The target, a putative dUTPase: MIQELVTTDLSKLFRKQHELDTGIIIQHDLYNVDLKQMRRLALFDELAELLNKTKCHKFWSEKQASDREALEKNGADFEDLLEEYVDGWHFLLSIGNDLEVPEIHHGIDIQKDFNAQFDNLLSVISIVCSEVGWLLYVNLYKGLATHYGFTWEQILVAYDKKYEINLERQRNHY

The starting design, a 78-residue minibinder: MRKRPLTPEQRQEMEALLASGYREIMRQGLSVNVPEFAALVKEVLSHGLSAEEFERHKARARRKLERIMREAERRAAQ

This is the structural model for those sequences.
């Protein structure tokens, strides 16, 4: 289970994300636009949205949750969390494709709790558009999944679901 | 001042060095202090130098990576 996250072959995900990104570039005529900064900011935006739904930072809220057990007691919507978590993968894969990173990755970085995990991810955002920054981020992001209890299979299924929706949207111009 | 941005070639070489070092740490199943490692990346990628200065810059970065590797090994042994 955790072993499936330690060594990951992202080749199929990179191909699917490349297809989606190519469609966006064509639709918006972005062939000559350097998208590194916008991709970094989009990744940050998704991380912040996931943080907001996790509530590990909301020391003022009765719904504050430092771990999965607290999320469960609070009645958190884990399907919604998984969908938001997968949105982060879309931008992370988009950045990785732009950087042409290797497709097979070893490693996972599991921090003490949600707050430590998000804080470490935040510390990497400014360098995520470099191969080493990307590698740091992907391992931390895989570690974040363990705090929710998401398996790699759950992540792949949720990614494919979102990919099909996005692909259909592009073909129907929604 | 003596410092200037890395050339594209220098940047590519430094990025490869850093990525290779981190991949080796991960391949061995070790961990890093992430904020410290990110700060190293920022420092190493922020300065362009003459060809001679660049080789010393690479050597310094390599020594810092080796120190980070040894620290990771010590944490794993605890």
């Amino acid at each position: 289970m955790i072993q499936e996250l330690v060594t990951t072959d992202l080749s199929k995900l990179f191909r699917k994300q490349h297809e989606l990104d190519t469609g966006i570039i064509i639709q918006h005529d972005l062939y000559n636009v350097d998208l590194k900064q916008m991709r970094r900011l989009a990744l940050f935006d998704e991380l912040a949205e996931l943080l907001n739904k996790t509530k590990c930072h909301k020391f003022w809220s009765e719904k504050q949750a430092s771990d999965r057990e607290a999320l469960e007691k609070n009645g958190a919507d884990f399907e919604d969390l998984l969908e938001e978590y997968v949105d982060g993968w879309h931008f992370l894969l988009s950045i990785g494709n732009d950087l042409e990173v290797p497709e097979i990755h070893h490693g996972i970085d599991i921090q003490k709790d949600f707050n430590a995990q998000f804080d470490n991810l935040l510390s990497v955002i400014s360098i995520v558009c470099s191969e080493v920054g990307w590698l740091l981020y992907v391992n931390l992001y895989k570690g974040l999944a363990t705090h929710y209890g998401f398996t790699w299979e759950q992540i792949l299924v949720a990614y494919d679901k979102k990919y099909e929706i996005n692909l259909e949207r592009q073909r129907n111009h929604y | 001042m003596r410092k200037r941005p890395l050339t594209p070639e220098q940047r590519q070489e430094m990025e490869a060095l850093l990525a290779s070092g981190y991949r080796e740490i991960m391949r061995q199943g070790l961990s890093v202090n992430v904020p410290e490692f990110a700060a190293l990346v920022k420092e190493v990628l922020s300065h362009g130098l003459s060809a001679e200065e660049f080789e010393r810059h690479k050597a310094r970065a390599r020594r810092k990576l080796e120190r980070i590797m040894r620290e990771a090994e010590r944490r794993a042994a605890q």

The site was largely helical, with a hydrophobic patch formed by target I127, V132, L135, L136 and L140. Binder helix 1 presented L18, A19 and Y22 to it, and helix 2 presented V34, F37 and V41. Polar contacts joined binder Y22 to target N139, binder R23 to target E131, and binder K42 to target S126.

All structures and binding effects described here were predicted, not measured. Each design was made from the template, meaning the best design up to that point.

## Design 1: A38W and K42H

Relative to the template, A38W and K42H seemed to strongly disfavor predicted complex formation. On helix 2, A38 had grazed target S123 and I127, while K42 had hydrogen-bonded to target S126 and rested against I127. The variant could not be placed reliably. Tryptophan may have been too bulky, but its effect was not isolated.

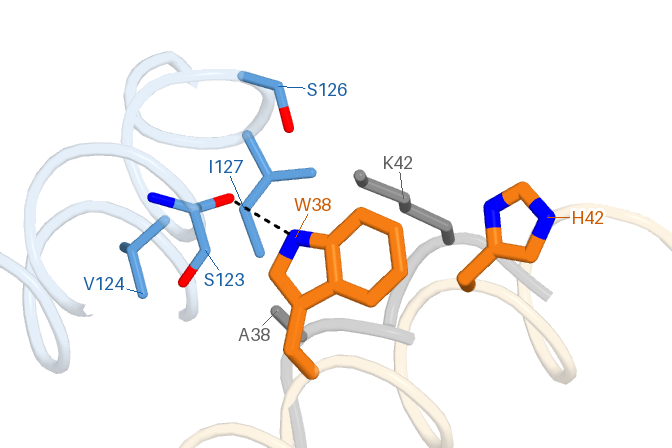
A38W and K42H near target S123, S126 and I127, with old side chains gray, new ones orange and target residues blue. In every panel, a dashed line is a polar contact in that particular model; the description keeps to bonds found in a majority of the models.

## Design 2: A19M and Y22D

Carrying A19M and Y22D on helix 1, the binder was predicted to be weaker than the template. M19 added a contact with target L135. However, D22 only skimmed target L135 and L136, where the tyrosine had lain, and lost the hydrogen bond to N139. Binder R23 also lost its salt bridge with target E131. A short carboxylate probably suited this hydrophobic surface poorly.

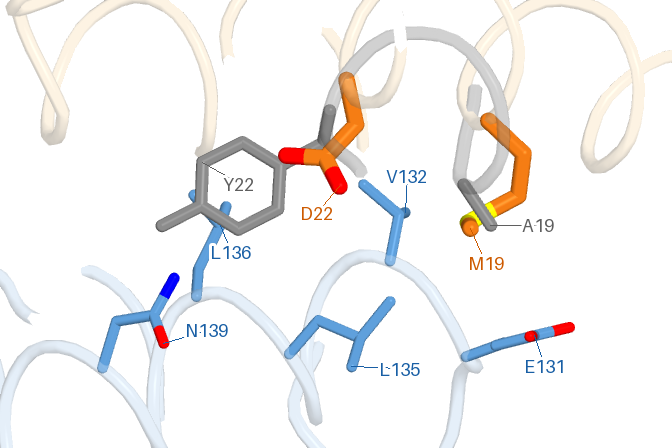
A19M and Y22D with target E131, V132, L135, L136 and N139.

## Design 3: A38G and K42G

Once A38G and K42G were introduced, the modelled binder held the target more loosely. G38 merely brushed target I127, and G42 kept neither of the lysine's contacts with target S126 and I127. Glycine offers no side chain and tends to destabilize helices, so two of them may also have loosened helix 2.

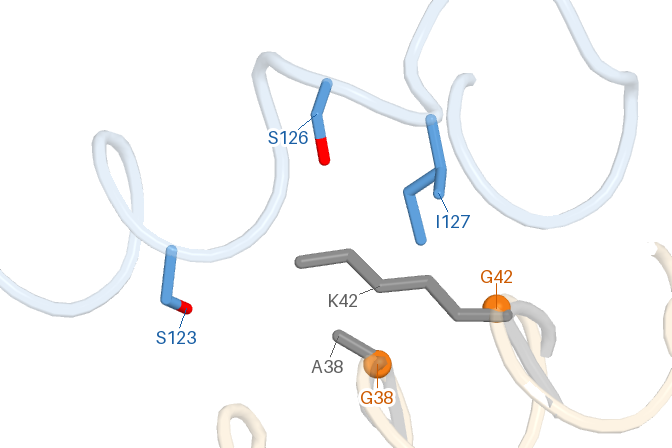
A38G and K42G beside target S123, S126 and I127.

## Design 4: A19F and Y22Q

Against the template, A19F and Y22Q appeared to make the computed complex far less favorable. A19 had sat against target E131 and V132, and Y22 against L135 and L136, but no dependable arrangement emerged for their replacements. Glutamine can hydrogen-bond yet lacks a broad aromatic face, and phenylalanine may have crowded position 19.

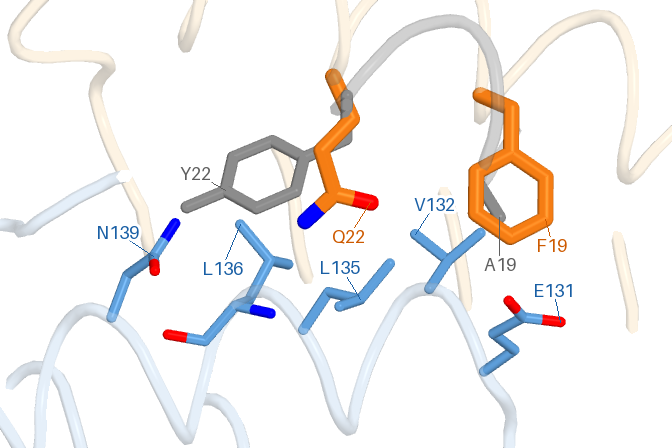
A19F and Y22Q with target E131, V132, L135, L136 and N139.

## Design 5: A19G and V32L

With A19G and V32L, predicted binding was about the same as the template's. G19 gave up most of the alanine's contact with target E131 and V132, while loop residue L32, like the valine, hardly reached target L136. Binder E15 gained a hydrogen bond to the target E131 backbone, though this brought like charges together, and binder K42 lost its bond to target S126. The starting design remained the template.

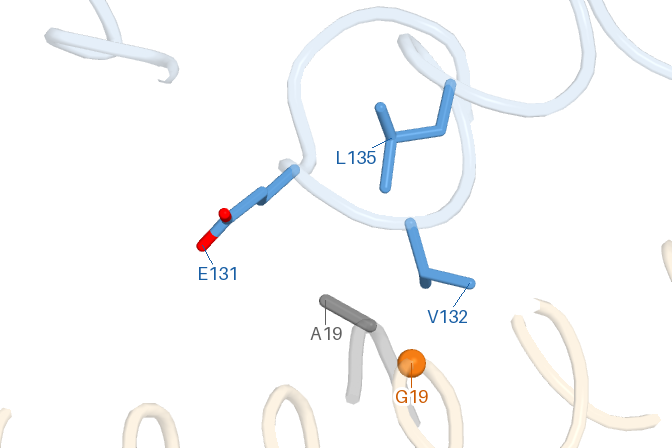
A19G near target E131, V132 and L135.

## Design 6: E15D and P35K

Once E15D and P35K were in place, the binder was predicted to bind more tightly, and it became the template. On helix 1, E15 had leaned on target S130. The shorter D15 also met E131 and hydrogen-bonded to the backbone of E131 and V132, plausibly because exposed amides at the start of a helix suit a carboxylate. On helix 2, P35 had scarcely met the target, whereas K35 formed a salt bridge with target D119 and lay against S123. Either substitution, or both, could have supplied the gain.

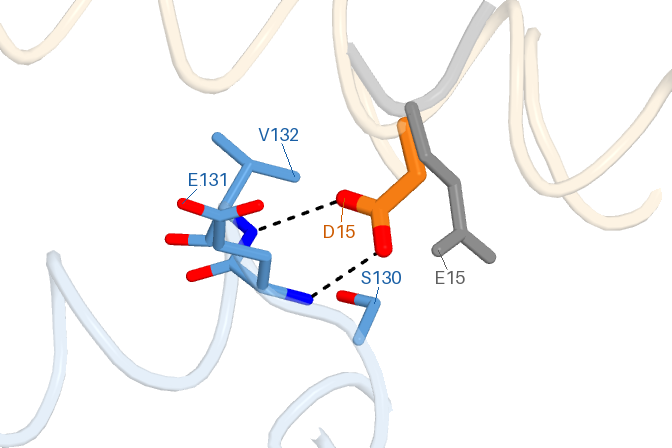
E15D beside target S130, E131 and V132.

## Design 7: Y22E and K42W

Relative to the new template, Y22E and K42W seemed to weigh heavily against the modelled complex. Y22 had engaged target L135, L136 and N139, and K42 had covered target I127, but the variant's placement was too uncertain to assign contacts. A charge beside the two leucines was a plausible liability, as was the bulk of tryptophan.

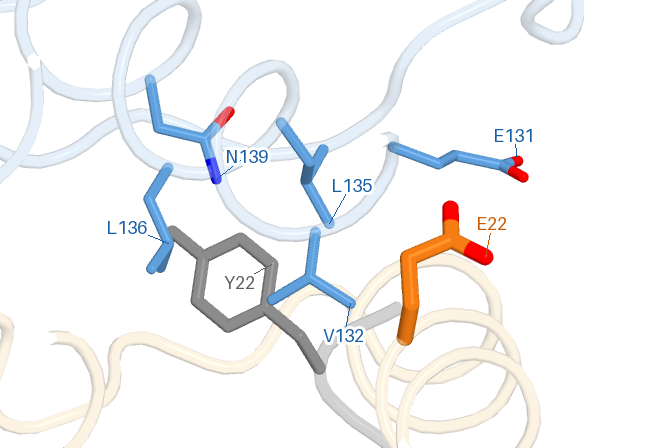
Y22E with target L135, L136 and N139.

## Design 8: V41A and M69E

Carrying V41A and M69E, the binder was expected to be no different from the template, which was kept. Shrinking V41 on helix 2 reduced its contact with target I127 and V132, while binder K42 gained a hydrogen bond to the target S123 backbone, perhaps in compensation. Position 69, on helix 3, made no lasting target contact with either side chain.

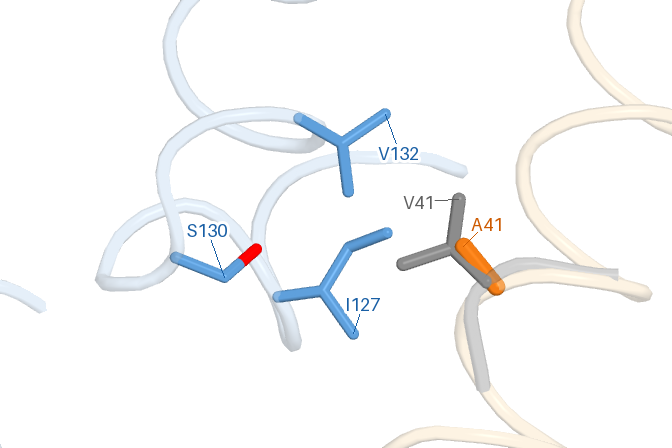
V41A near target I127, S130 and V132.

## Design 9: L18F and K42V

After L18F and K42V, the modelled binder bound as before, and neither substitution was retained. F18 lay against target V132 just as leucine had. V42 only grazed target S126 and I127, and binder K35 lost its contact with target S123. The lysine's fuller contact with I127 thus appeared dispensable here.

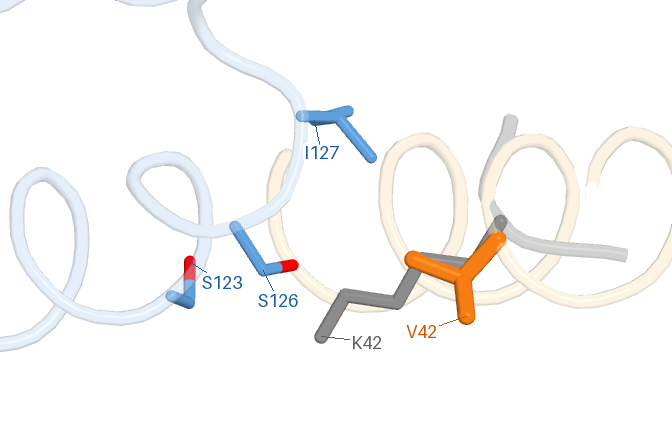
K42V beside target S123, S126 and I127.

## Design 10: A19V and V41A

Compared with the template, A19V and V41A seemed to leave predicted complex formation unaffected. V19 extended to target L135, A41 drew back from target I127 and V132, and binder K42 again bonded to the target S123 backbone. Binder M26, K35 and F37 lost contacts with target G107, S123 and L136, respectively. Gains and losses may have cancelled, and the template stood.

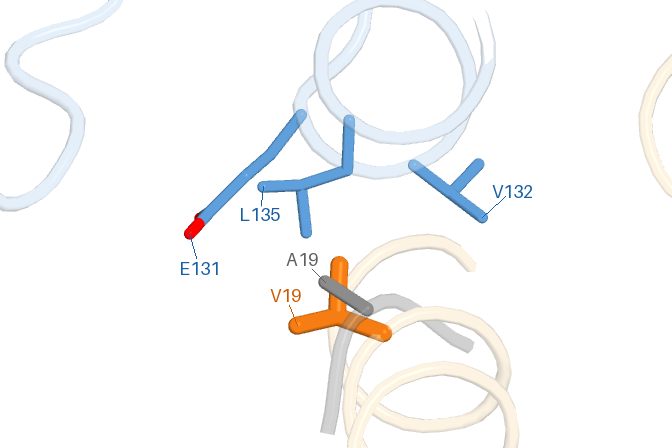
A19V with target E131, V132 and L135.

## Design 11: Q12R and E71R

Bearing Q12R and E71R, the binder was predicted to match the template, which stayed in place. Neither position 12 on helix 1 nor position 71 on helix 3 engaged the target consistently, before or after. Extra positive charge outside the interface apparently offered little.

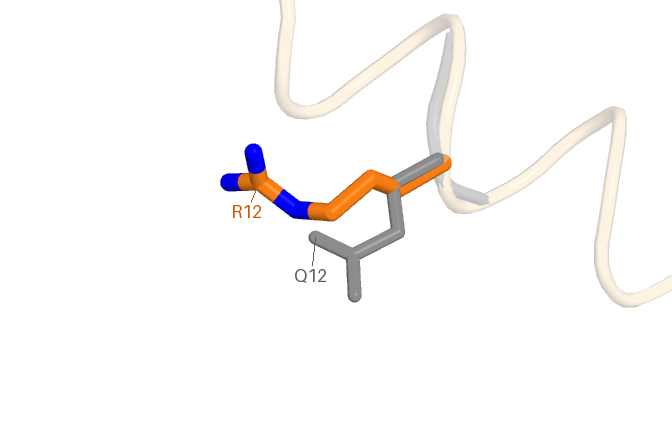
Q12R, with no target residue near enough to be drawn.

## Design 12: V41A and E53D

Once V41A and E53D were made, computed binding tightened, and both entered the template. A41 again had only light contact with target I127 and V132, and binder K42 gained the hydrogen bond to the target S123 backbone. Loop position 53 had no stable target contact with either acid. Similar interface changes had brought no gain in designs 8 and 10, so the contacts did not explain this result.

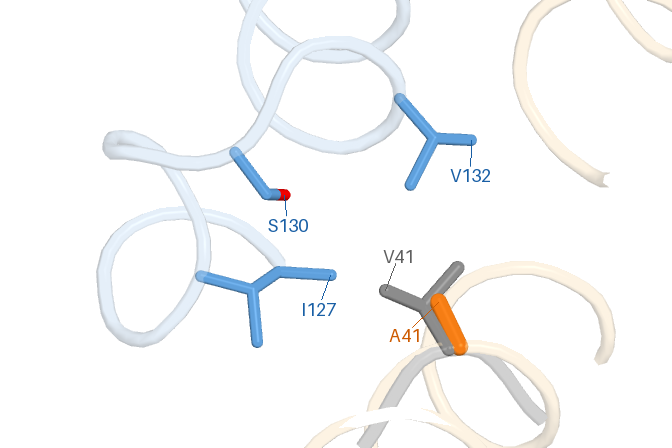
V41A beside target I127, S130 and V132.

## Design 13: D15S and K42S

Relative to this template, D15S and K42S seemed to leave predicted binding unchanged, and they were not carried forward. S15 made less contact with target S130 and E131 but preserved both hydrogen bonds to the backbone of E131 and V132, suggesting that a small hydroxyl could stand in for the carboxylate. S42 lost the bond to target S123 and most of the contact with I127.

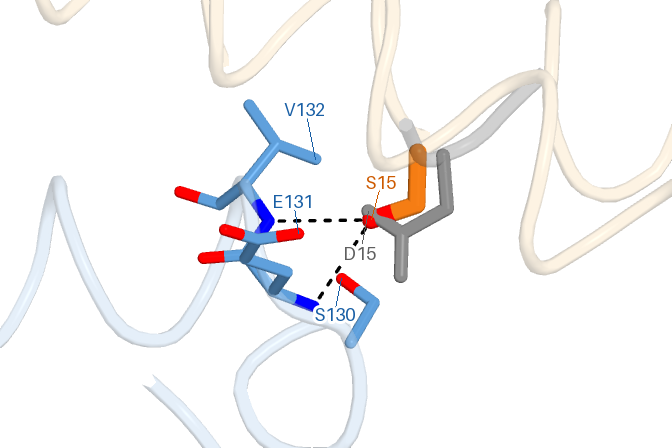
D15S with target S130, E131 and V132.

## Design 14: Y22R and R23S

Carrying Y22R and R23S, the binder was predicted to be far weaker than the template. The pair removed both the ring that had covered target L135 and L136 and the arginine that had paired with target E131. No trustworthy bound structure resulted, so it could only be inferred that arginine at 22 failed to make up for these losses.

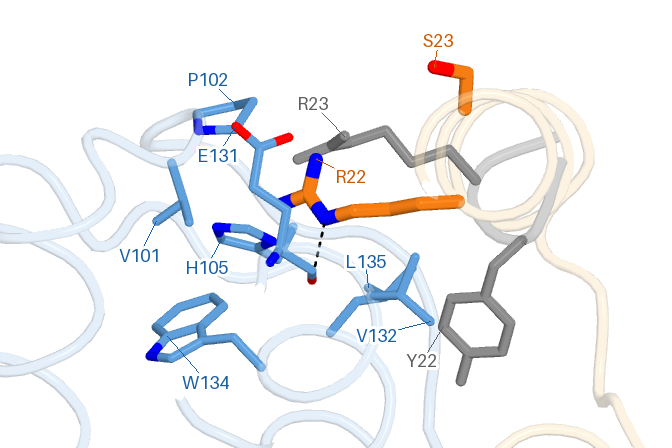
Y22R and R23S near target P102, H105, E131 and L135.

## Design 15: V34Q and L45F

Once V34Q and L45F were placed on helix 2, the modelled binder bound much more loosely. V34 had nestled against target N120 and L140, whereas Q34 met target D109 instead. F45 contacted target I127, S130 and V132 more fully than leucine had, and binder M26 reached target H106. Losing the hydrophobic fit at 34 may have outweighed these additions, although the phenylalanine could also have been responsible.

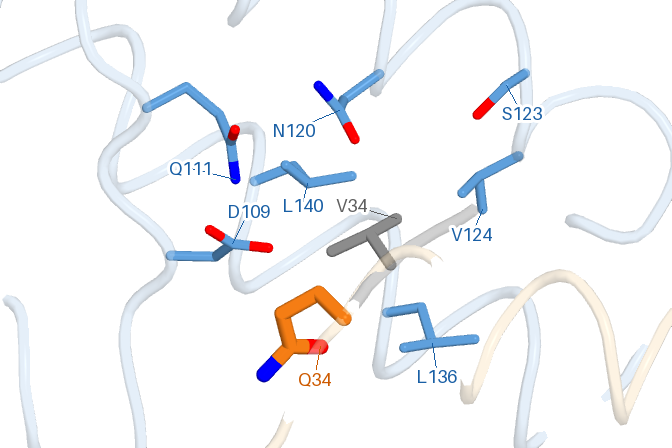
V34Q with target D109, N120 and L140.

## Design 16: R4P and K35N

Relative to the template, R4P and K35N seemed to favor predicted complex formation, and both were kept. Loop position 4 made no persistent target contact in either form. N35 gave up the salt bridge with target D119 and only brushed N120. Elsewhere, binder M26 and R27 gained contact with target H106, and binder A41 settled against target V132. The binder may have shifted slightly, or proline may have stiffened the loop, but neither substitution was tested alone.

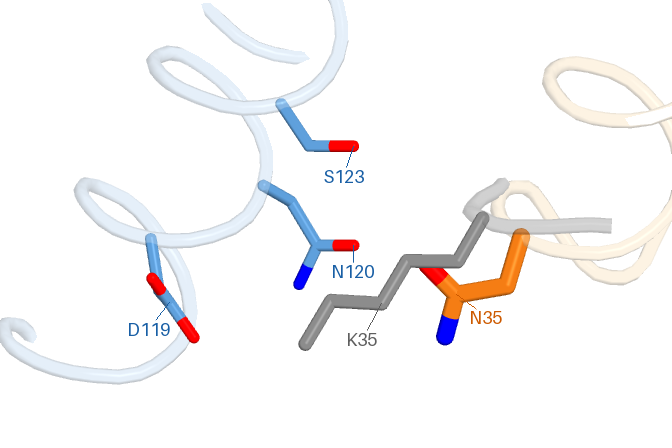
K35N beside target D119, N120 and S123.

## The final design and its interface

Design 16 was the best overall, with far better predicted binding than the start. It carried R4P, E15D, P35N (by way of lysine), V41A and E53D.

Its sequence: MRKPPLTPEQRQEMDALLASGYREIMRQGLSVNVNEFAALAKEVLSHGLSAEDFERHKARARRKLERIMREAERRAAQ

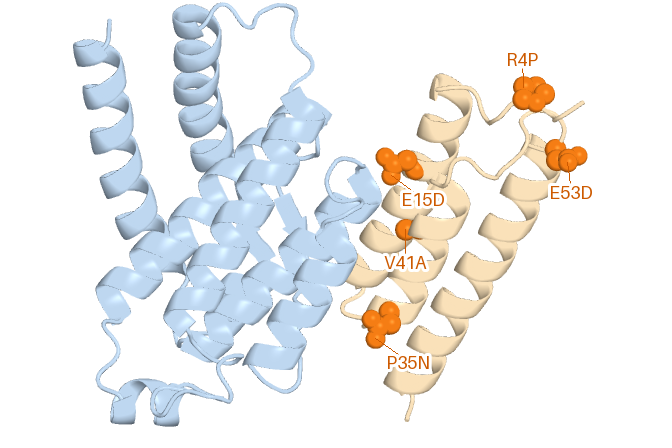
The whole final complex, with the target pale blue, the binder pale orange and side chains that differ from the start as orange spheres.

The predictions favored hydrophobic cover of target V132, L135, L136 and L140, provided by binder L18, A19, Y22, V34, F37 and A41. An aromatic ring able to hydrogen-bond to target N139 seemed especially valuable at binder position 22, as did a compact nonpolar residue at 34. Every design with a charged or polar replacement at either position fared worse, though each carried a second substitution.

Around this core, the predictions favored a short hydrogen-bond acceptor, aspartate or serine, at binder position 15, facing the backbone of target E131 and V132. Binder R23 kept its salt bridge with target E131 in the final design, whereas the bridge from position 35 appeared expendable. Binder K42 ended up bonded to target S123, yet designs with valine or serine there held level, as did those with phenylalanine at 18 or glycine or valine at 19. With the same caution about paired substitutions, the predictions argued against large side chains at 19 and 38, aromatic ones at 42, and glycines at both 38 and 42.